Client: The target is the bacterial UPF0102 protein COB30_12190: MVSPKKISGDLAEDAACTYLQSQGLMLIERNYLCKCGEIDLVMRQADCTVFVEVRFRKHSHYGSAAETVDWRKQKKLLATAARYLQQHSRAAKGPCRFDVMALSLKTPTRQNPEYHIDWIMDAFQA

My starting antibody Fv is: VH: QVQLQQPGTELVNPGASLKMSCKTSGYTFANYFMHWVKQTPGQGLEWIGAINPKNGETSYSQKFKGKATLTTDTSSSTAYMQLSSLTSEDSAVYYCARVQLMSLAYWGQGTSVTVSS VL: QIVLTQSPSSLAVSVGEKVTLSCKSSQSLFSDDTDFNYLAWYQQKSGRSPKLLLHWVGIQASGVPDRFTGSGSGTDFTLTISSVKAEDLAVYYCQQFLETPYTFGGGTKLEIK

Backbone model:
């Protein structure tokens, strides 16, 4: 049961993961899900646990509000991260942060999408 | 390294106002709420309020409405608290603290305020 | 507002003893939305600022020794120090962050014999 939006989101997540790995981050887990919510990527950079929200949009526009994670979603992401750390005590003893990966298509193609990637490190913790 | 730097001591006259600073480094200032906490001997810790540096929104404990005013200067990564109409009951140590996962993970060293009579 | 009551107000123990500190809340700190209880514990040594020990009941903060554990739910919460060390001399505070105004307990003073 895969919609066109689901396929596009999966491709963007794959590209984000590949990009972050090329920058030296290690993938720990994808699509962490609990009752509180979902985290798209859990990565590690040295001793830091990096929780990643991947955002996809078809077109890039200056100053898009779509790149901002609203407060209600931030609260759910924070609780979801707390659940993850409750289950992973070694990670809990180290630092953590939330990054946002905002991806948009450079040129739409059917086969091999290319993305403009905006990596927003340490994007929020309210 | 996350750091919150506060002035150590302030001696002030009754009836005056005092604006104290909390200068931050080692993180993206605008992305984290800043909390302020009062500590008096024997009274323990009291939450004063919090400010969202991104938009200036504040939340105050009812006890401190009209007493404390929270502001920020994002260009200098500094949070401020102003205390008005000071009395001897305002003599205390005042902390700024930054959250991590909604808990107060990083604290300044505190500003000790003494209101002389 | 939510009132937190800590007990005992003070105690003295020997190095190596197990210590259990209580925090009771006037209202449940549990959220159905997240299935979490919104309680943290802080340690404050004389002349220093508070230090976060545990948040979300039992999640240890960075740099916190394994001997510090947290448990409880609803209105009843416990901080346990499995084997007290001399450096654990401090006042321990619980704090709720479920709703504003955020509130602290009155503290438990731990002394080492």
């Amino acid at each position: 049961m895969v919609s066109p939006k689901k396929i596009s989101g999966d491709l963007a997540e794959d590209a984000a993961c590949t990009y972050l790995q090329s920058q030296g981050l290690m993938l720990i887990e994808r699509n962490y899900l609990c009752k509180c919510g979902e985290i798209d990527l859990v990565m590690r950079q040295a001793d830091c646990t990096v929780f990643v929200e991947v955002r996809f949009r078809k077109h890039s526009h200056y100053g898009s509000a779509a790149e901002t994670v609203d407060w209600r979603k931030q609260k759910k992401l924070l609780a979801t991260a707390a659940r993850y750390l409750q289950q992973h005590s070694r990670a809990a003893k180290g630092p953590c942060r939330f990054d946002v990966m905002a991806l948009s298509l450079k040129t739409p193609t059917r086969q091999n999408p290319e993305y403009h990637i905006d990596w927003i490190m340490d994007a929020f913790q309210a | 390294q996350v750091q919150l730097q506060q002035p150590g001591t302030e001696l002030v006259n009754p009836g005056a106002s005092l604006k104290m600073s909390c200068k931050t480094s080692g993180y993206t200032f605008a992305n984290y709420f800043m909390h302020w906490v009062k500590q008096t001997p024997g009274q323990g810790l009291e939450w004063i309020g919090a400010i969202n540096p991104k938009n200036g929104e504040t939340s105050y404990s009812q006890k401190f409405k009209g007493k404390a005013t929270l502001t920020t200067d994002t260009s200098s990564s500094t949070a401020y608290m102003q205390l008005s109409s000071l009395t001897s009951e305002d003599s205390a140590v005042y902390y700024c603290a930054r959250v991590q996962l909604m808990s107060l993970a990083y604290w300044g060293q505190g500003t000790s305020v003494t209101v002389s009579s | 507002q939510i009132v937190l009551t800590q007990s005992p107000s003070s105690l003295a123990v020997s190095v190596g003893e197990k210590v259990t500190l209580s925090c009771k809340s006037s209202q449940s700190l549990f959220s159905d939305d997240t299935d979490f209880n919104y309680l943290a514990w802080y340690q404050q040594k004389s002349g220093r600022s508070p230090k976060l020990l545990l948040h979300w009941v039992g999640i240890q903060a960075s740099g916190v020794p394994d001997r510090f554990t947290g448990s409880g739910s609803g209105t009843d919460f416990t901080l346990t120090i499995s084997s007290v060390k001399a450096e654990d001399l401090a006042v321990y505070y619980c704090q709720q962050f479920l709703e504003t105004p955020y509130t602290f307990g009155g503290g438990t003073k731990l002394e080492i014999k």

How does it sit?

Consultant: All structures and outcomes here are computed predictions, so real binding may differ. I number each chain sequentially and label binder residues heavy or light; unlabelled residues are the target's.

Heavy CDR-H1 follows the target's tail, D122 to A126, while heavy L101 in CDR-H3 meets a hydrophobic patch. Light CDR-L1 and CDR-L2 cover the helix from A79 to Q86, with salt bridges from light D35 to K35 and light D66 to K93.

Client: Heavy L101 rests against L78, C96 and F98, and its backbone hydrogen-bonds to Q125. Would dropping heavy L101F mean missing a better binder?

Consultant: No, drop it; predicted binding declines sharply. No reliable pose emerges, so I can only infer that the rigid ring fits poorly where leucine sits.

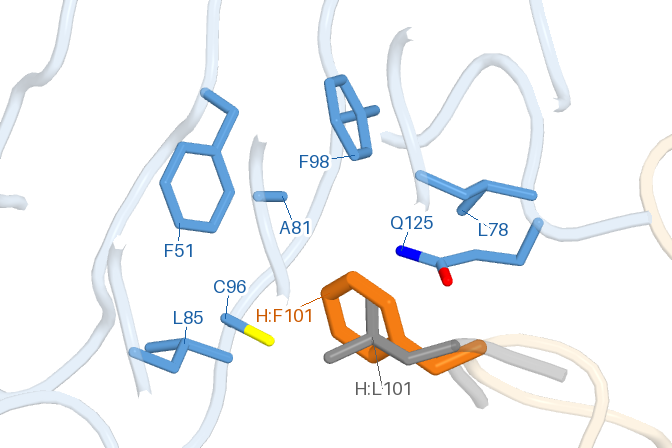
Heavy L101F near target L78, C96 and F98, with the old side chain gray, the new orange and target residues blue. The close-ups each come from a single predicted structure, whose polar contacts are dashed; the description keeps to bonds found in a majority of the models.

Client: Light F36, in CDR-L1, lies against A82, R83 and Q86. Which way does binding move with light F36T?

Consultant: Upward, in the prediction, making this the best design so far. Threonine only grazes A79 and R83, and light T34 loses its backbone bond to R83. However, heavy V99, Q100 and M102 gain contacts with Q125, C96 and A126, respectively. Removing the ring may let CDR-H3 settle closer.

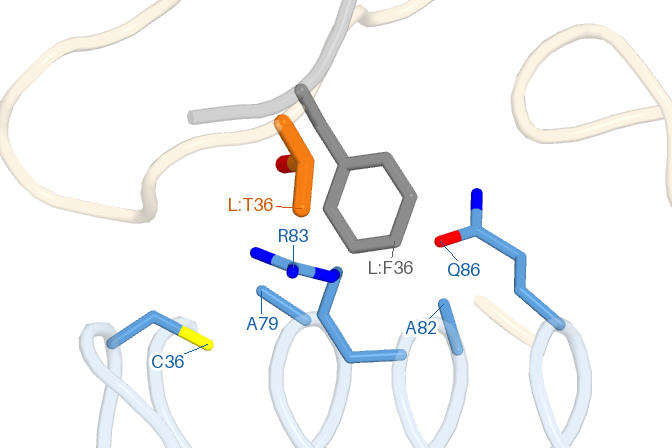
Light F36T beside target A79, A82, R83 and Q86.

Client: Heavy T28, in CDR-H1, has no steady contact. Does adding heavy T28K weaken or strengthen association?

Consultant: Neither, as modelled, so it is left out. Lysine hydrogen-bonds to the M121 backbone, perhaps gaining too little to repay restraining a flexible side chain.

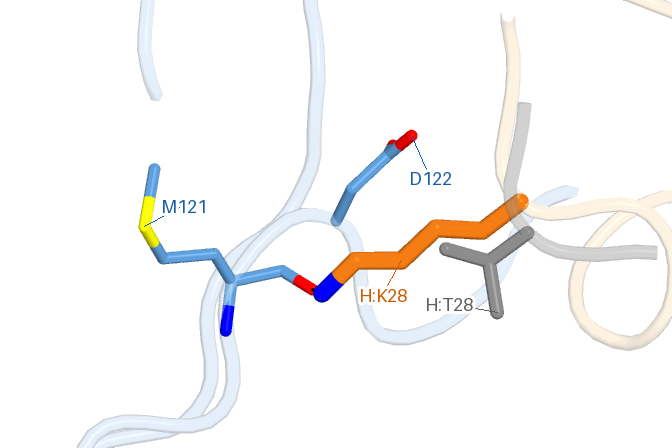
Heavy T28K beside target M121 and D122.

Client: Heavy N31 bonds to the D122 and Q125 backbones and touches A123. Light D33 brushes C36 and K76, and light D35 pairs with K35 and R83. Would I miss an improvement by skipping heavy N31H with light D33P/D35N?

Consultant: No, expected binding is about the same. Histidine preserves asparagine's contacts, proline gains a backbone bond with C36, and light T36 bonds to Q86. Both light D35 salt bridges disappear, and heavy L101 leaves F98. Gains and losses may cancel.

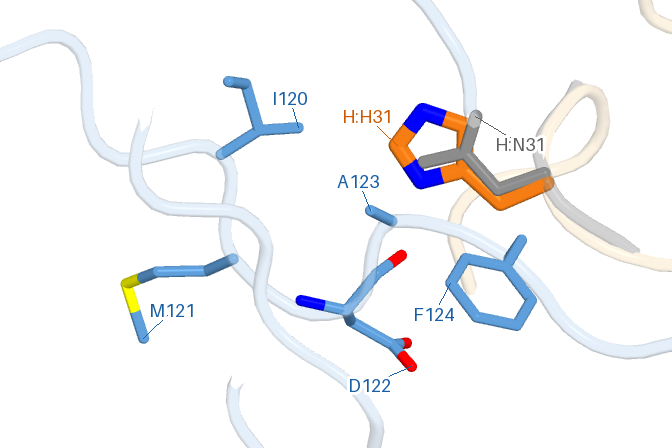
Heavy N31H beside target D122 and A123.

Client: Light D33 makes only those faint contacts from CDR-L1. What direction does light D33T give?

Consultant: No change in predicted binding. Threonine skims K35 and C36, and light T36 gains a hydrogen bond to Q86. This peripheral position probably contributes little, and aspartate stays.

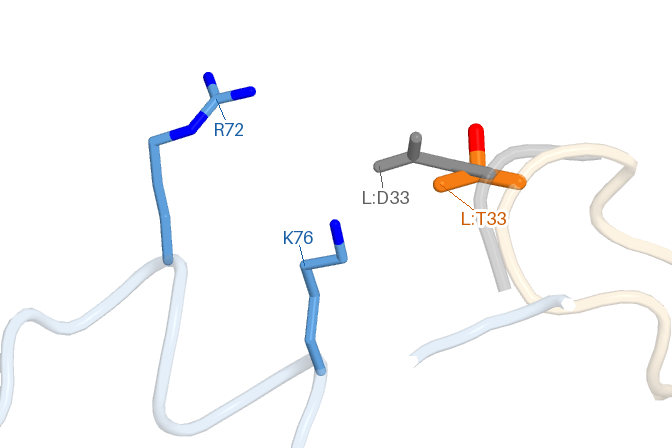
Light D33T with target R72 and K76.

Client: Heavy N31 holds the tail, light T36 grazes the helix, and light S62 brushes K93. Does heavy N31R with light T36G/S62V weaken or strengthen association?

Consultant: It greatly weakens predicted association. Arginine forms a salt bridge with D122 but approaches positively charged R97, and its backbone pairs with A126 instead of Q125. Glycine hardly reaches R83, while valine contacts K93. Repulsion and a shifted tail are plausible causes, though no substitution is isolated.

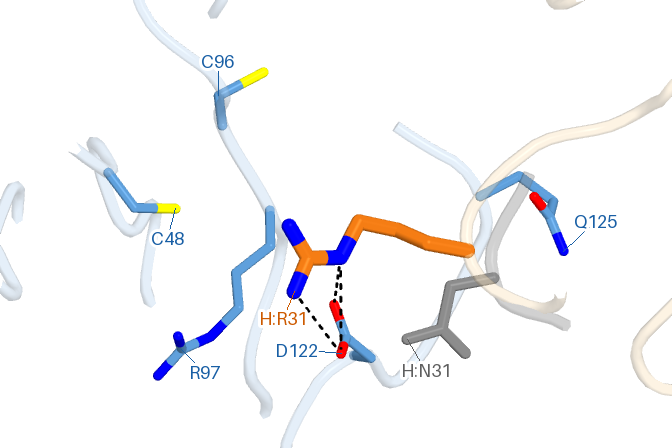
Heavy N31R near target R97 and D122, with the old binder overlaid on the new pose.

Client: I'm tempted to drop heavy N31S, which replaces that same asparagine against D122, A123 and Q125. Would I lose a better binder?

Consultant: Yes, keep it; it is predicted to bind better and joins light F36T in the best design so far. Serine bonds to the D122 and A123 backbones and retains the Q125 pairing. Heavy T28 gains a bond to D122, and heavy M102 a backbone bond with A126. A small hydroxyl side chain probably lets the tail nestle closer.

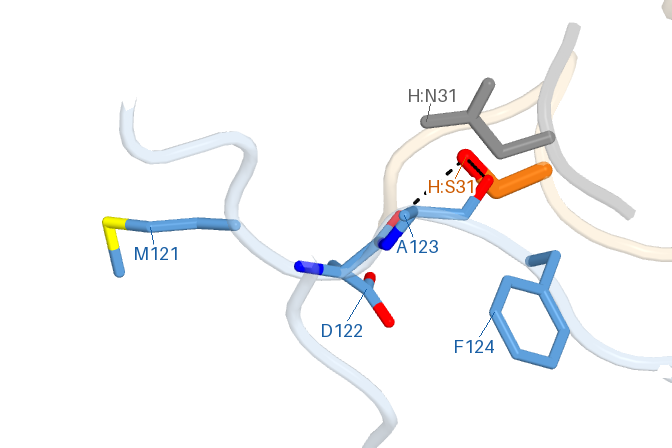
Heavy N31S beside target D122, A123 and F124.

Client: Heavy S31 now holds those backbones, light T36 just reaches Q86, and light Q60 skims A92 and K93. Which direction for heavy S31N with light T36F/Q60P?

Consultant: Downward: computed binding deteriorates. Phenylalanine covers C36, A79, A82 and R83, and proline brushes A92. Asparagine loses serine's A123 bond, heavy T28 its D122 bond, and light D35 its R83 salt bridge. Reversing both earlier gains could explain this without implicating proline.

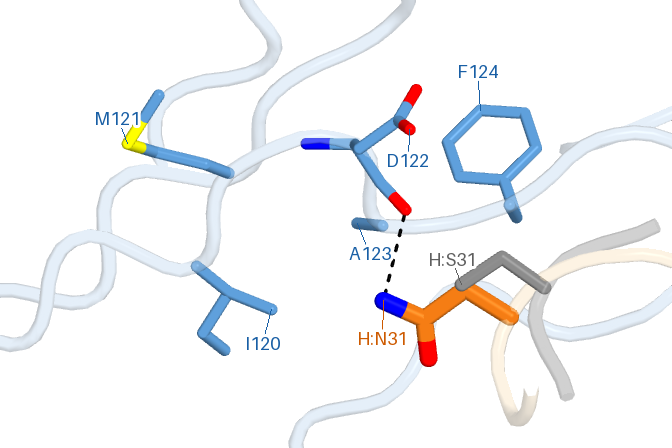
Heavy S31N beside target I120 through F124.

Client: Light I59, in CDR-L2, lies against A82, L85 and Q86. Does light I59T/Q60R with heavy S31N weaken or strengthen association?

Consultant: This mutant is predicted to weaken it greatly. Threonine bonds to the A82 backbone and keeps L85 but leaves Q86, and arginine only grazes A92. Heavy positions 31 and 33 both lose their backbone pairing with Q125. A looser tail may be responsible, but I can't separate the substitutions.

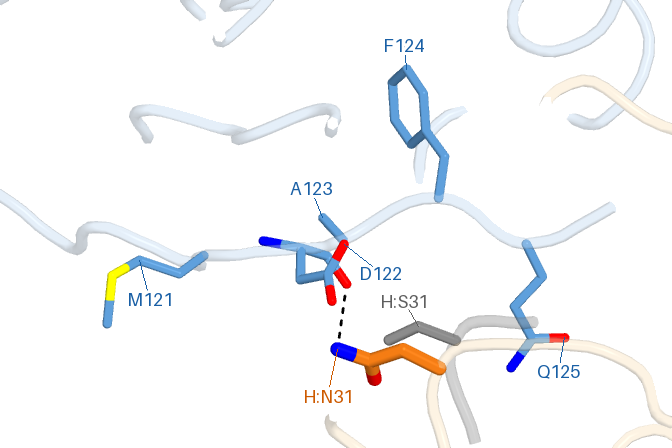
Heavy S31N beside target M121 through Q125.

Client: Heavy L101 contacts C96, F98 and Q125, light T34 rests on C36 and A79, and light T36 brushes Q86. Would discarding heavy L101H with light T34I/T36S cost me a better binder?

Consultant: No; expected binding falls steeply, with no dependable pose to inspect. A polar ring in the hydrophobic patch is a reasonable suspect, although the light substitutions may contribute.

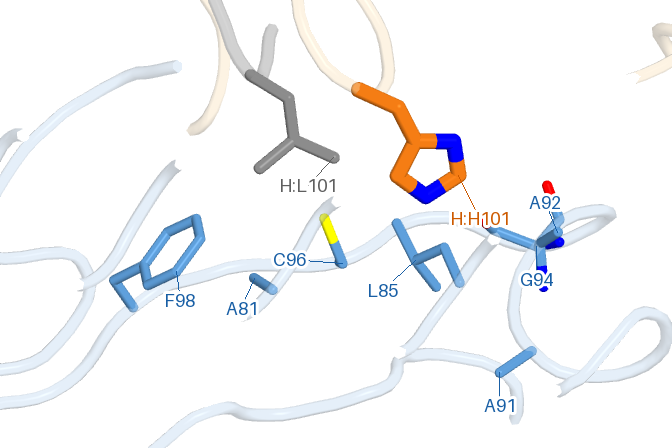
Heavy L101H near target L85, C96 and F98.

Client: Heavy Y32 hydrogen-bonds to D122 and leans on it and Q125. Where does heavy Y32F send binding?

Consultant: Far downward, by prediction. Phenylalanine still touches D122 but loses the hydrogen bond and the Q125 contact, and heavy T28 also loses its D122 bond. Only a hydroxyl is removed, suggesting that it anchors this loop to the carboxylate.

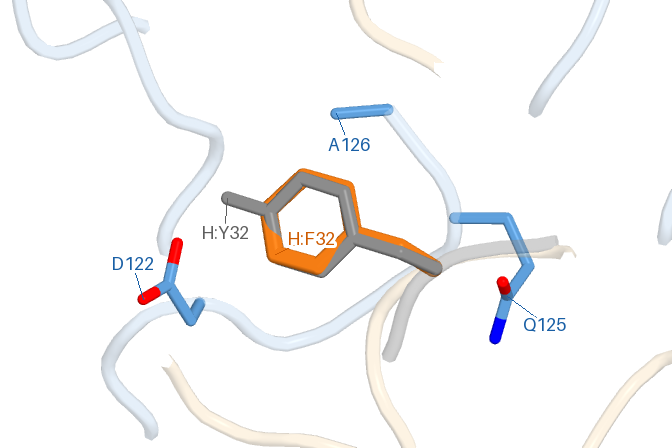
Heavy Y32F beside target D122, Q125 and A126.

Client: Heavy Q100, in CDR-H3, bonds to the C96 backbone. Does heavy Q100G weaken or strengthen association?

Consultant: Neither, as computed, so glutamine stays. Glycine merely brushes Q125, and heavy M102 stops packing against A126. The C96 bond appears dispensable.

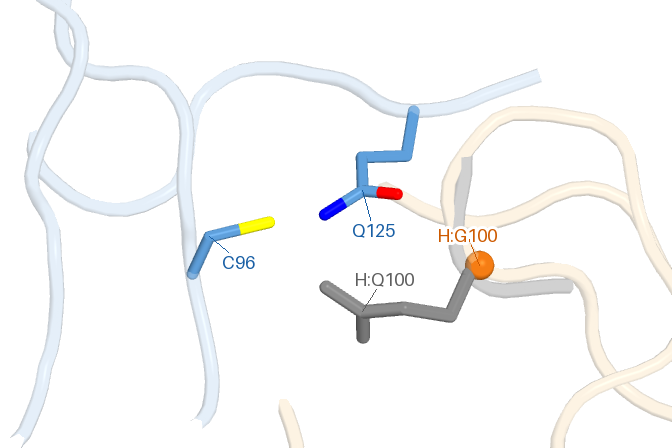
Heavy Q100G beside target C96 and Q125.

Client: Heavy F33 touches W71 and A126 and, like heavy S31, pairs with the Q125 backbone; light T36 grazes Q86. Would dropping heavy S31N/F33Y with light T36V forfeit an improvement?

Consultant: No; predicted binding declines. Tyrosine keeps the tail contacts but leaves W71, and valine meets R83. Asparagine lacks the A123 bond, and heavy T28 loses its D122 bond. Losing serine may be enough, so the other substitutions remain unjudged.

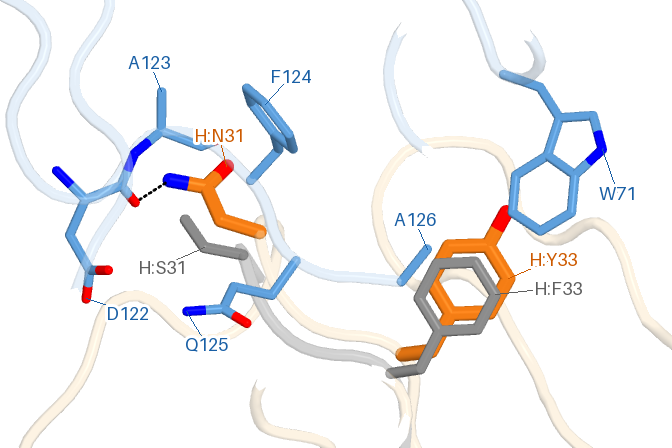
Heavy S31N/F33Y near target W71 and D122 through A126.

Client: Heavy T28 bonds to D122 and heavy Q100 to C96, while light T36 skims Q86. Which direction for heavy T28K/Q100L with light T36M?

Consultant: Upward: modelled binding improves, and this mutant is kept. Lysine bonds to the M121 backbone and rests on D122, leucine grazes C96 and Q125, and methionine lies across A82, R83 and Q86. Light Q60 settles against K93, though light D35 loses its R83 salt bridge. Flexible methionine may fit the helix better than a ring, but the credit belongs to the combination.

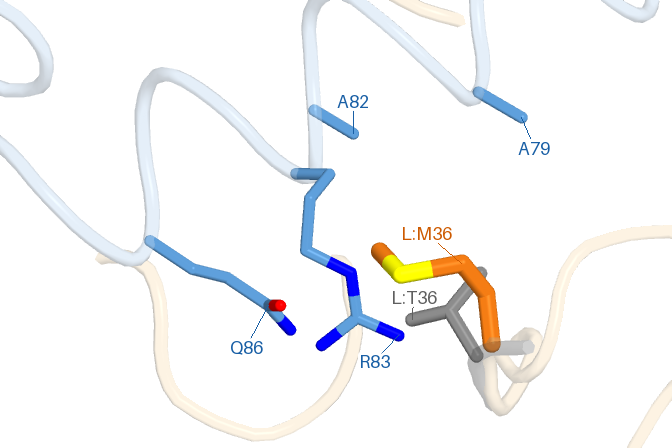
Light T36M beside target A82, R83 and Q86.

Client: Which design is best overall?

Consultant: That one, carrying heavy T28K/N31S/Q100L and light F36M, is predicted to bind far better than the start, with a confidently modelled interface: VH: QVQLQQPGTELVNPGASLKMSCKTSGYKFASYFMHWVKQTPGQGLEWIGAINPKNGETSYSQKFKGKATLTTDTSSSTAYMQLSSLTSEDSAVYYCARVLLMSLAYWGQGTSVTVSS VL: QIVLTQSPSSLAVSVGEKVTLSCKSSQSLFSDDTDMNYLAWYQQKSGRSPKLLLHWVGIQASGVPDRFTGSGSGTDFTLTISSVKAEDLAVYYCQQFLETPYTFGGGTKLEIK

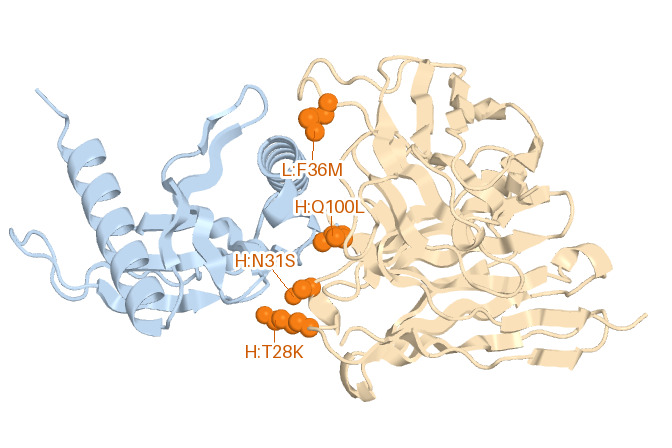
The final complex, target pale blue and binder pale orange, with side chains that differ from the start as orange spheres.

Client: What does this target want from a binder?

Consultant: The predictions favor a hydrogen-bonded grip on the tail: small, polar serine at heavy 31, a tyrosine hydroxyl at heavy 32 for D122, and backbone pairing with Q125. They favor aliphatic leucine at heavy 101 against C96 and F98. Along the helix, threonine suits light 36, as does methionine in the final combination. Hydrophobic light W56 and I59 and the light D35 and D66 salt bridges persist, though none is tested alone, while heavy 28, heavy 100 and light 33 tolerate change.

They argue against removing the heavy Y32 hydroxyl, against phenylalanine at heavy 101 or light 36 and, less certainly, against histidine at heavy 101 or arginine at heavy 31.